Designing an antibody against ribosomal protein bS20

How does an antibody grip a surface crowded with long, flexible, charged side chains? The site on bS20, a protein of the small bacterial ribosomal subunit, is mostly helical and rich in arginine and lysine. Among these lie a few glutamates, small polar serines and nonpolar patches. A binder must accommodate the charges and replace the hydrogen bonds to water that it takes away.

The target sequence: MPHIPVHPSAEKRHRQSEKRYAHNHAIKSRAHTAVKQALEAIGGTDRAAAELAMREAEKVLSKAASKGTIPRNTVSRRISRIAIRFHKAHGAAEA

The starting antibody Fv: VH: EVQLLESGGGLVQPGGSLRLSCAASGFTFSIHSMSWVRQAPGKGLELVSDIGGKGVPDATYYSDSVKDRFTISRDDSKNTLYLQMNSLRAEDTAVYYCTVNRFLVIAYWGQGTLVTVSS VL: DIQLTQSPSSLSASVGDRVTITCRASQSIDDDGVNDLHWYQQKPGKAPKLLIYRVPYLQSGVPSRFSGSGSGTDFTLTISSLQPEDFATYYCQHFTLSSSTFGGGTKVEIK

Computed backbone of the complex, before any changes:
């Protein structure tokens, strides 16, 4: 991915770029997994498990938005779609 | 049941400071985002500030009307939400509501605490 | 930012009447069939209470005489048969990670 010259300051920027890339990839990967797990749980019959998985997805997605890894509007859309799918399968979320 | 109890309101002079508190119970406090919403006398609702839950500690939002003057914070060990209000102005006079957000919806509201900014 | 305009600002109606309140957004808030538009009821001297979330979904415990509809820029809250306890001010809200805006409110008075 990054193509770094062998100049000392360029080497430092390269190392920082690699760390940032790995960090962002980990956040995106965790967000993808959490969304998948929420959708799987929503498709099941256990309402409490589905609600817990949905809350975990909200947390992970919100973190990705806070870190700037996923755009805020994209995160908001994902949270809203998961919430609607939960409602269709299990009715209004309980407190 | 979800309960939110605001305190710390009162009369303060322009330029003064107040700290609002919201004691929460009946839900897992640490995982929910929370907000302060205000309502000036005889007026509508305005979102003041929002703060993320555990795992999203840097996710704060401030309306332009309060940015740089107000600070939202939370203490998960005490199940308490705070609003530090500095450099208060007459237009900050309002009832301030503590709210619990679920899935980007304001699900529950406290009863509010009145802040009056007047000389 | 998105502005929400409610109309009417106030109305008077009799018990049993069908009441319709509108909320118009300054730009479309429909995102792939999902409406991030919510309705709240505030009775005099009380805190607001959630009625409808992400139109048209009814919050748990809210009577079925309340319903929400609409998409894009035009949304409505309908009370199919007004009851004495529905005397209140009603607010719409658009709420995302990027913005939160309330409508100006609609006061419903019982004749």
């Amino acid at each position: 991915m990054p193509h770094i010259p062998v100049h000392p300051s360029a080497e430092k920027r390269h190392r920082q770029s690699e760390k940032r890339y790995a960090h962002n990839h980990a956040i995106k990967s965790r967000a993808h997994t959490a969304v998948k797990q929420a959708l799987e749980a929503i498709g099941g019959t256990d309402r409490a498990a589905a609600e817990l998985a949905m809350r975990e997805a909200e947390k992970v997605l919100s973190k990705a938005a806070s870190k700037g890894t996923i755009p805020r509007n994209t995160v908001s859309r994902r949270i809203s779609r998961i919430a609607i799918r939960f409602h269709k399968a299990h009715g209004a979320a309980e407190a | 049941e979800v309960q939110l109890l605001e305190s710390g309101g009162g009369l303060v002079q322009p330029g003064g400071s107040l700290r609002l508190s919201c004691a929460a119970s009946g839900f897992t406090f640490s995982i929910h985002s929370m907000s302060w919403v205000r309502q000036a006398p005889g007026k509508g609702l305005e979102l003041v500030s929002d703060i993320g839950g555990k795992g999203v500690p840097d996710a704060t939002y401030y309306s332009d009307s309060v940015k740089d003057r107000f600070t939202i914070s939370r203490d998960d060990s005490k199940n308490t939400l705070y609003l530090q209000m500095n450099s208060l102005r007459a237009e900050d006079t309002a009832v301030y509501y503590c709210t619990v957000n679920r899935f980007l919806v304001i699900a529950y509201w406290g009863q509010g605490t009145l802040v009056t900014v007047s000389s | 930012d998105i502005q929400l305009t409610q109309s009417p600002s106030s109305l008077s109606a009799s018990v049993g009447d069908r009441v319709t309140i509108t909320c118009r957004a300054s730009q479309s808030i429909d995102d792939d069939g999902v409406n991030d538009l919510h309705w709240y009821q505030q009775k005099p001297g009380k805190a607001p209470k959630l009625l409808i979330y992400r139109v048209p979904y009814l919050q748990s415990g809210v009577p079925s005489r309340f319903s929400g509809s609409g998409s894009g820029t035009d949304f409505t809250l309908t009370i199919s048969s007004l009851q004495p306890e529905d005397f209140a001010t009603y607010y719409c809200q658009h709420f995302t990670l990027s913005s939160s805006t309330f409508g100006g409110g609609t006061k419903v008075e019982i004749k």

All structures and outcomes here come from computation, and none was measured in an experiment. Residues are numbered sequentially along each chain, and those marked heavy or light belong to the antibody. Each step is compared with the working design, the best one so far.

1. What happens when heavy R102→Y puts an aromatic ring in CDR-H3? Predicted binding is weaker. The arginine forms a salt bridge with target E51, lies against the target's A93–A95 tail and hydrogen bonds to the backbone of E94, though it also sits near the like charge of target R55. With tyrosine, the antibody adopts a different pose, and the ring rests against target L52 and A53. The arginine's polar contacts probably help fix the original orientation, and it stays.

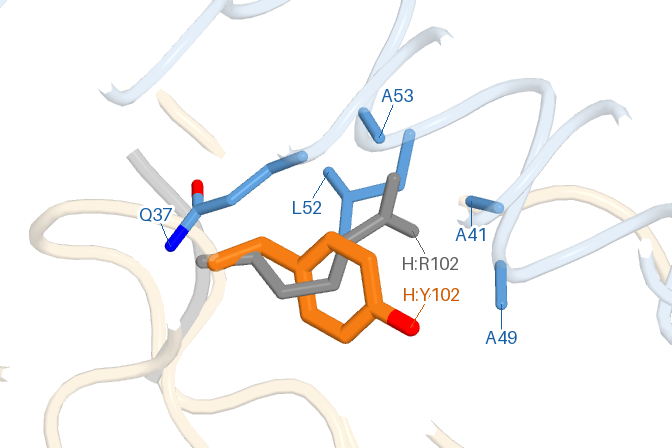
Heavy R102→Y near target L52 and A53, with the old binder laid onto the new pose, the old side chain in gray, the new one in orange and target residues in blue. These views use one predicted model apiece and draw its polar contacts as dashes; only those that persist from model to model count as bonds in the text.

2. How does light S98→L, in CDR-L3, affect the design? Predicted binding is about the same. Serine hydrogen bonds to target N73, whereas leucine lies against target R72 and N73. The added surface contact may offset the lost bond. Serine is retained.

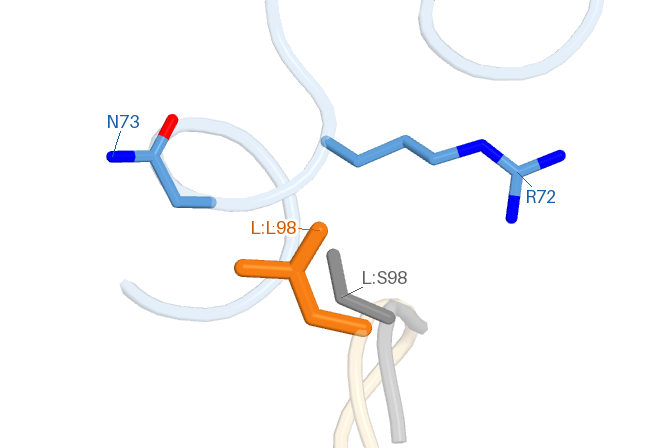
Light S98→L beside target R72 and N73.

3. What follows from combining heavy I31→T, heavy V56→T and light D36→R? Predicted binding is much weaker, and the complex can no longer be modelled reliably. Originally, heavy I31 in CDR-H1 touches target R55, heavy V56 in CDR-H2 touches target S62 and K63, and light D36 in CDR-L1 hydrogen bonds to target S80. The threonines make nonpolar contact points more polar, while the arginine brings positive charge toward a basic helix. Any of these could contribute, and none is kept.

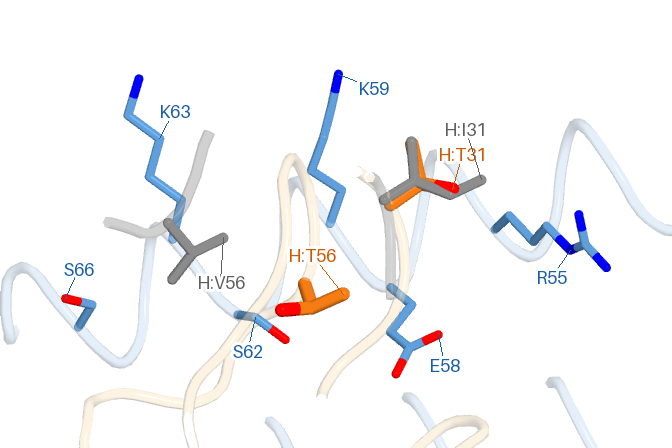
Heavy I31→T and V56→T laid onto the earlier pose, near target R55, S62 and K63.

4. Does an extra methylene matter in light D32→E? It does: predicted binding is stronger. This CDR-L1 aspartate forms a salt bridge with target R81. Glutamate pairs with target R77 instead and makes a backbone hydrogen bond with R81. In this setting, the longer side chain may fit better between the arginines, which lie a helical turn apart. Light E32 enters the working design.

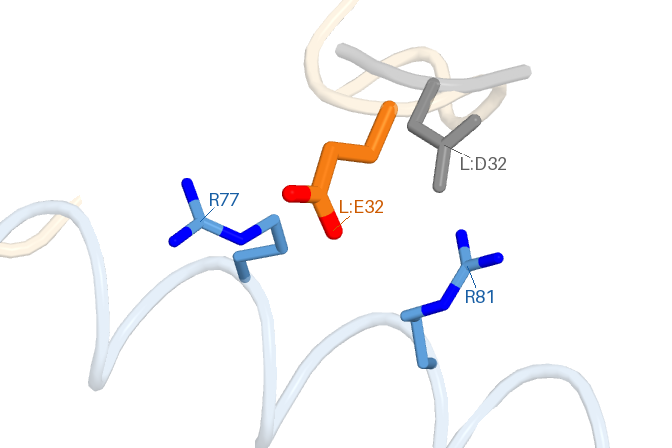
Light D32→E with target R77 and R81.

5. How does the design respond to heavy R102→I, heavy Y108→K and light L58→S together? Predicted binding falls sharply, with no dependable pose. Before the changes, heavy R102 pairs with target E51 and hydrogen bonds to the tail's backbone, heavy Y108 in CDR-H3 rests against target A95, and light L58 in CDR-L2 grazes target H87 and A92. Isoleucine cannot reproduce the arginine's polar bonds, but every change here affects a contact near the tail, so the cause is unresolved. All are discarded.

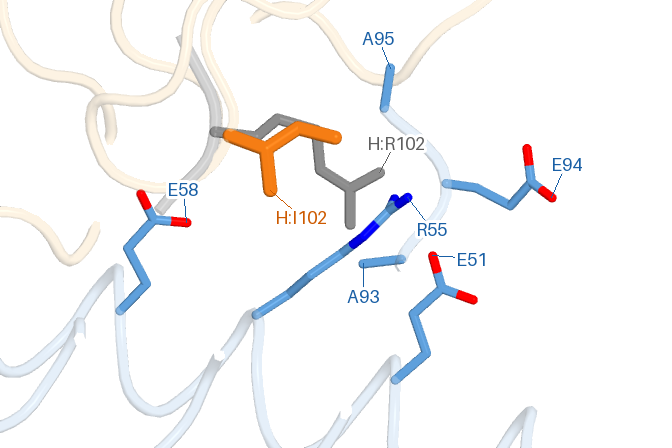
Heavy R102→I laid onto the earlier pose, near target E51, R55 and A93–A95.

6. What does removing a charge with light E32→Q do? It leaves predicted binding essentially unchanged. The salt bridge with target R77 disappears, but glutamine keeps the backbone hydrogen bond with target R81 and adds another bond to that residue. Heavy Y108 also gains a hydrogen bond to the backbone of target A95. A neutral polar group of similar length apparently serves as well as the acid. Glutamate remains.

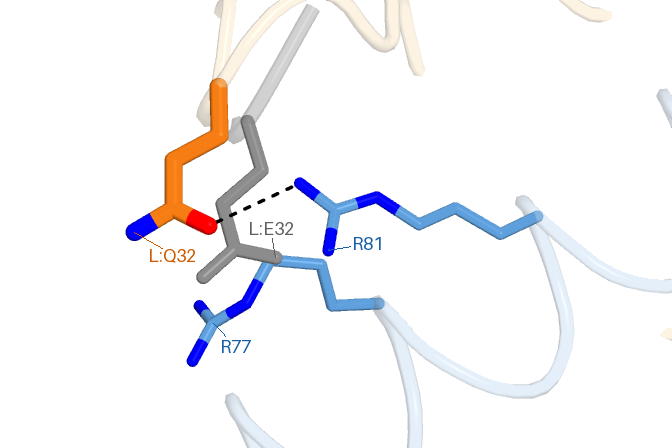
Light E32→Q with target R77 and R81.

7. What is the effect of light D36→T? The variant is predicted to bind much more weakly. Aspartate hydrogen bonds to target S80, while threonine only brushes it. Threonine can form hydrogen bonds too, but it branches close to the backbone and its hydroxyl has less reach. Its polar group probably ends up in the wrong place, so the working design keeps aspartate.

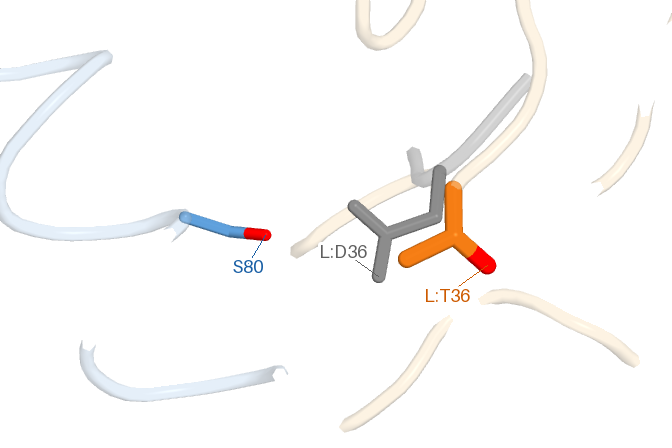
Light D36→T facing target S80.

8. What comes of exchanging a ring for an aliphatic side chain with light Y57→L? Predicted binding strengthens. In CDR-L2, tyrosine lies against target I84, H87 and K88, and leucine keeps the contacts with I84 and H87. A compact nonpolar side chain may fit this patch more comfortably, although the contacts alone do not explain the gain. Light L57 is carried forward.

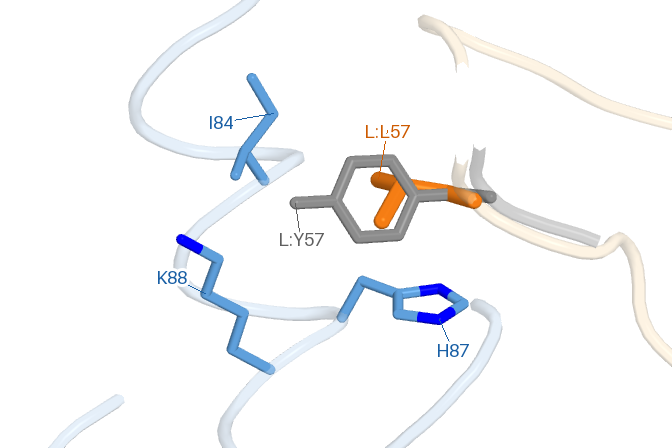
Light Y57→L beside target I84, H87 and K88.

9. Where does light D31→S, in CDR-L1, leave the design? Its predicted binding hardly moves. Aspartate makes only a glancing contact with target R77 here, while serine lies against that arginine and hydrogen bonds to it. The closer contact may simply balance the loss of charge attraction. Aspartate stays.

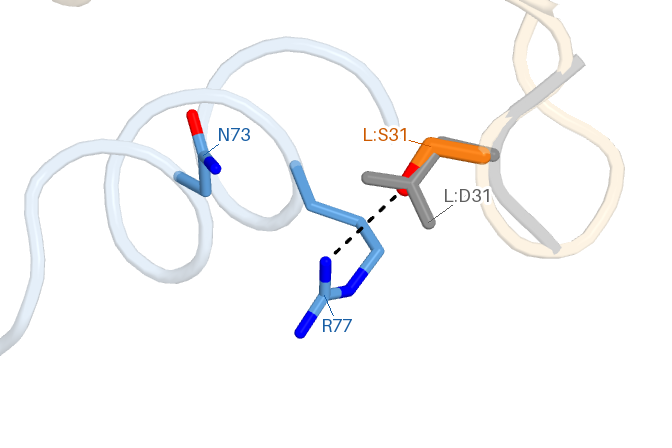
Light D31→S near target N73 and R77.

10. How does heavy R102→Y fare in the current working design? Predicted binding is far weaker, and the antibody finds no convincing placement. Going into this step, the arginine hydrogen bonds to the backbone of target E94, touches target A95 and remains near target R55, with no salt bridge to target E51. Its value therefore seems to extend beyond that charge pair, perhaps to a reach and flexibility that a rigid ring lacks. Tyrosine is not adopted.

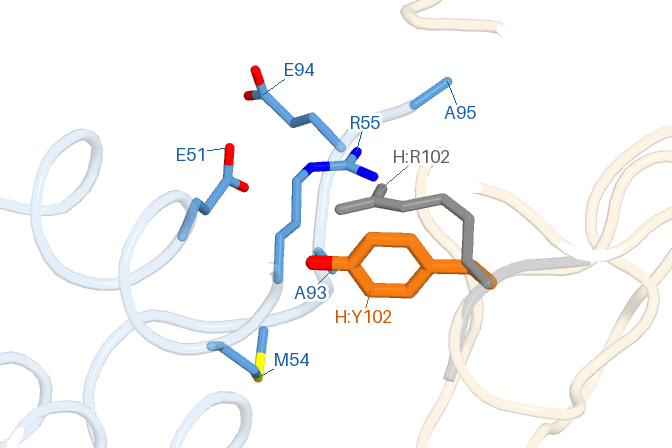
Heavy R102→Y laid onto the earlier pose, near target E51, R55 and A93–A95.

11. What if heavy R102→Y comes with heavy G53→Q and K54→E in CDR-H2? Predicted binding is much weaker, and the pose is uncertain. Beforehand, heavy G53 has no lasting target contact, heavy K54 just reaches target K59, and heavy R102 holds the tail. An acid near K59 might be attractive, but it brings no rescue in this combination. Since the tyrosine alone causes a large loss, little can be learned about the other changes. None is retained.

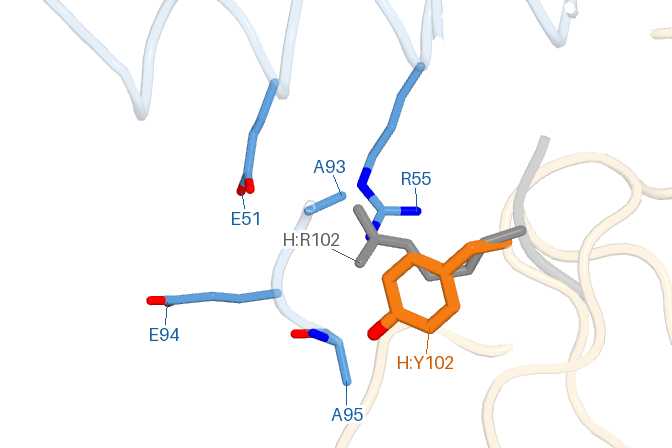
Heavy R102→Y laid onto the earlier pose, with target E51, R55 and A93–A95.

12. What results from heavy V56→F, heavy A59→K and light E32→D? Predicted binding drops steeply, leaving no trustworthy model of the complex. In the working design, the CDR-H2 residues heavy V56 and A59 touch target S62 and, faintly, S66, while light E32 forms salt bridges with target R77 and R81. Phenylalanine could crowd the helix, and lysine adds positive charge near a lysine-rich stretch. Aspartate has already supported a pose at light 32, so the heavy changes are likelier causes, though neither is isolated. The set is dropped.

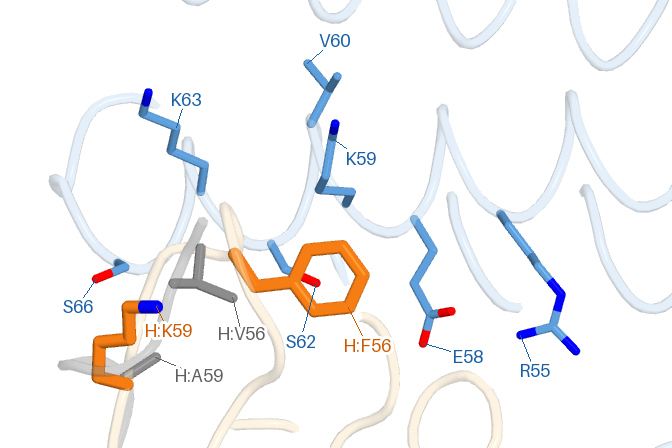
Heavy V56→F and A59→K laid onto the earlier pose, near target S62, K63 and S66.

13. What does light E32→D do alongside light D36→N and P56→N? Together they give stronger predicted binding. Light D32 keeps the salt bridge and backbone hydrogen bond with target R81 but gives up target R77, which light D31 and V34 now lie against. Light N36 preserves the hydrogen bond to target S80 with a neutral side chain shaped like aspartate. Light 56, in CDR-L2, has no steady target contact before or after, so any effect there is probably indirect. This step cannot apportion the credit, and all three changes join the working design.

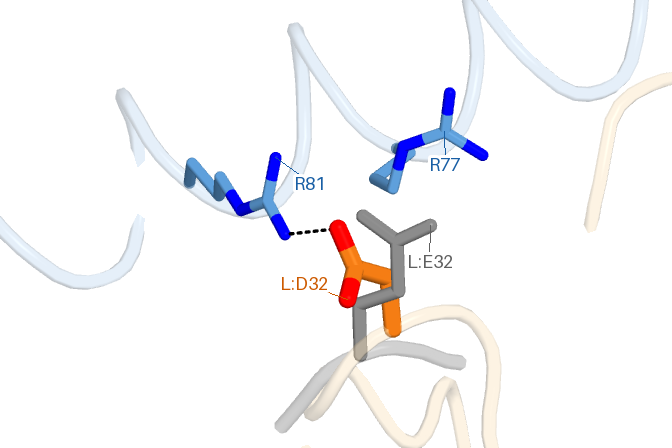
Light E32→D with target R77 and R81.

14. Does a slightly larger side chain make a difference in light V34→I? Predicted binding stays about level. This CDR-L1 valine rests against target R77 and R81, whereas isoleucine touches only R81. Either can plausibly lie along an arginine's hydrocarbon stem, and the extra carbon brings no evident benefit. Valine is kept.

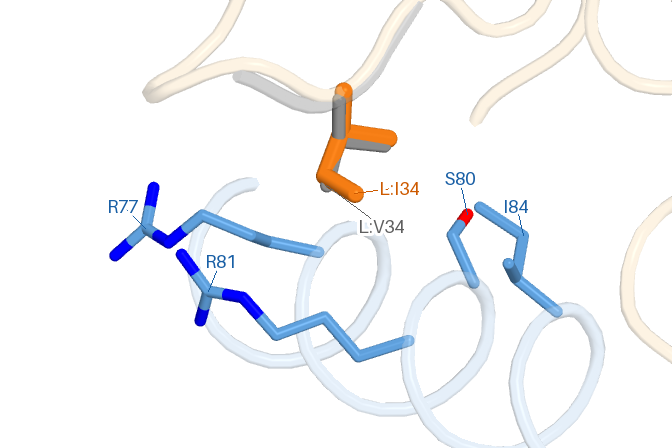
Light V34→I among target R77, S80, R81 and I84.

15. What does light D32→E do in these new surroundings? This time, predicted binding is much the same. Aspartate pairs with target R81, while glutamate forms salt bridges with both target R77 and R81 and retains the backbone hydrogen bond. The advantage seen in step 4 thus appears to depend on context, perhaps because neighbors now cover R77. The result also suggests that the gain in step 13 comes from light N36, light N56 or both. Aspartate remains.

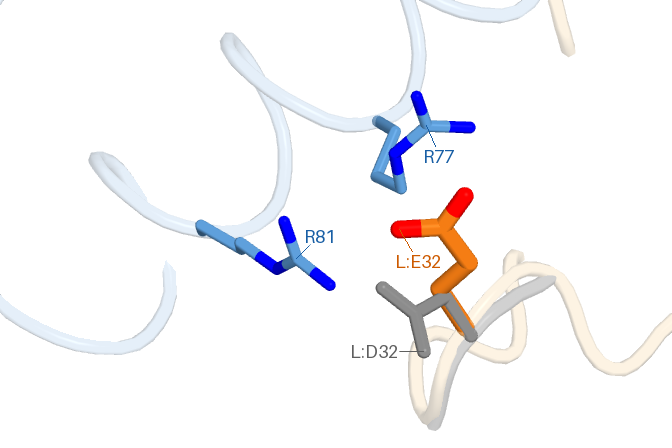
Light D32→E between target R77 and R81.

16. What happens with light N36→R? Predicted binding is greatly weakened, and no reliable pose emerges. Asparagine hydrogen bonds to target S80, which is flanked by target R77 and R81. Arginine is probably too long for this spot and may be repelled by those charges. This change could alone account for the loss in step 3, though that does not clear the threonines made with it. Asparagine stays.

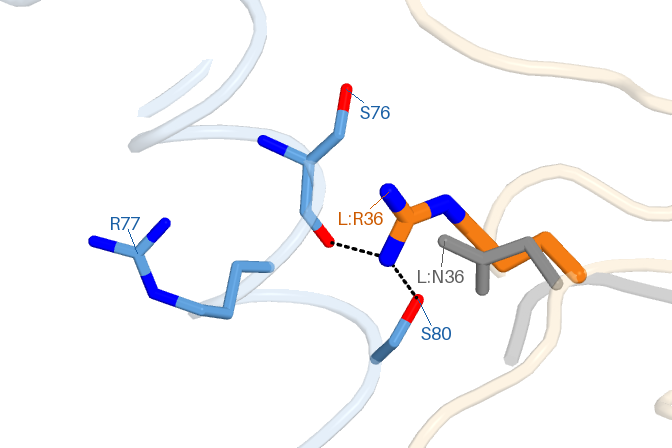
Light N36→R laid onto the earlier pose, near target S76, R77 and S80.

17. What is the effect of removing a hydroxyl with heavy S33→A in CDR-H1? There is no appreciable shift in predicted binding. Neither side chain makes steady contact with the target, which probably explains the tolerance. Elsewhere, heavy R102 loses its contact with target A95, at no apparent cost. Serine is retained.

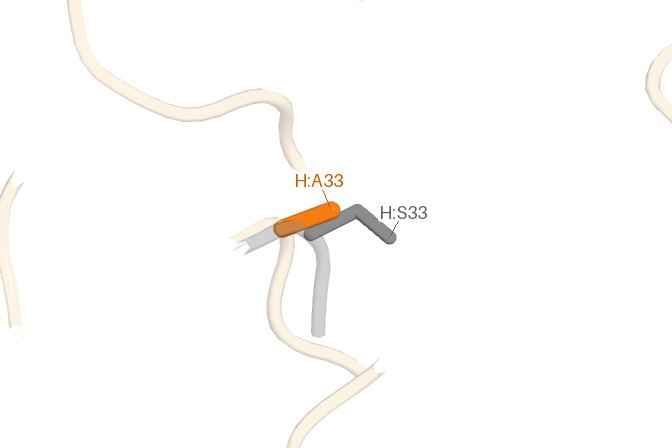
Heavy S33→A, with no target residue close enough to be drawn.

The best design overall is the one from step 13. It has a confidently modelled interface and much stronger predicted binding than the start. Its net changes are light D36→N, P56→N and Y57→L, since light 32 has returned to aspartate.

Its sequence: VH: EVQLLESGGGLVQPGGSLRLSCAASGFTFSIHSMSWVRQAPGKGLELVSDIGGKGVPDATYYSDSVKDRFTISRDDSKNTLYLQMNSLRAEDTAVYYCTVNRFLVIAYWGQGTLVTVSS VL: DIQLTQSPSSLSASVGDRVTITCRASQSIDDDGVNNLHWYQQKPGKAPKLLIYRVNLLQSGVPSRFSGSGSGTDFTLTISSLQPEDFATYYCQHFTLSSSTFGGGTKVEIK

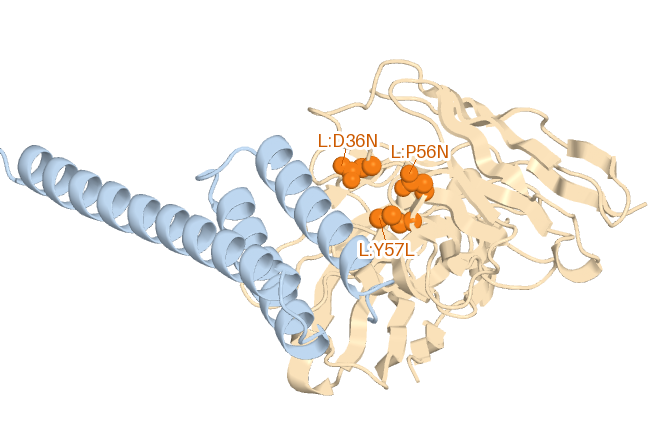
The final complex, with the target in pale blue, the binder in pale orange and side chains that differ from the start as orange spheres.

What does this target want from a binder? The predictions favor arginine at heavy 102, reaching target E51 and the backbone of the tail despite the nearby target R55. At light 36 they favor a short hydrogen-bonding side chain, asparagine or aspartate, facing target S80. Light 57 does better with leucine than tyrosine against target I84 and H87. Light 32 accepts aspartate, glutamate or glutamine beside target R81, with the preference depending on context, and light 31, 34 and 98 also allow some variation.

Other contacts help carry the modelled interface but are never varied. Nonpolar heavy F103 lies against target M54, R55 and E58, heavy L104 against target S76 and I79, and light L97 against target R72 and V75. Light R54 and Y53 hydrogen bond to target S80 and H87, respectively.

The predictions argue against tyrosine at heavy 102 and against threonine or arginine at light 36. They also suggest caution with polar replacements at heavy 31 and 56, and with added bulk or positive charge in CDR-H2, although those changes appear only in combinations. On this basic surface, they favor side chains of suitable size and reach over simply adding negative charge.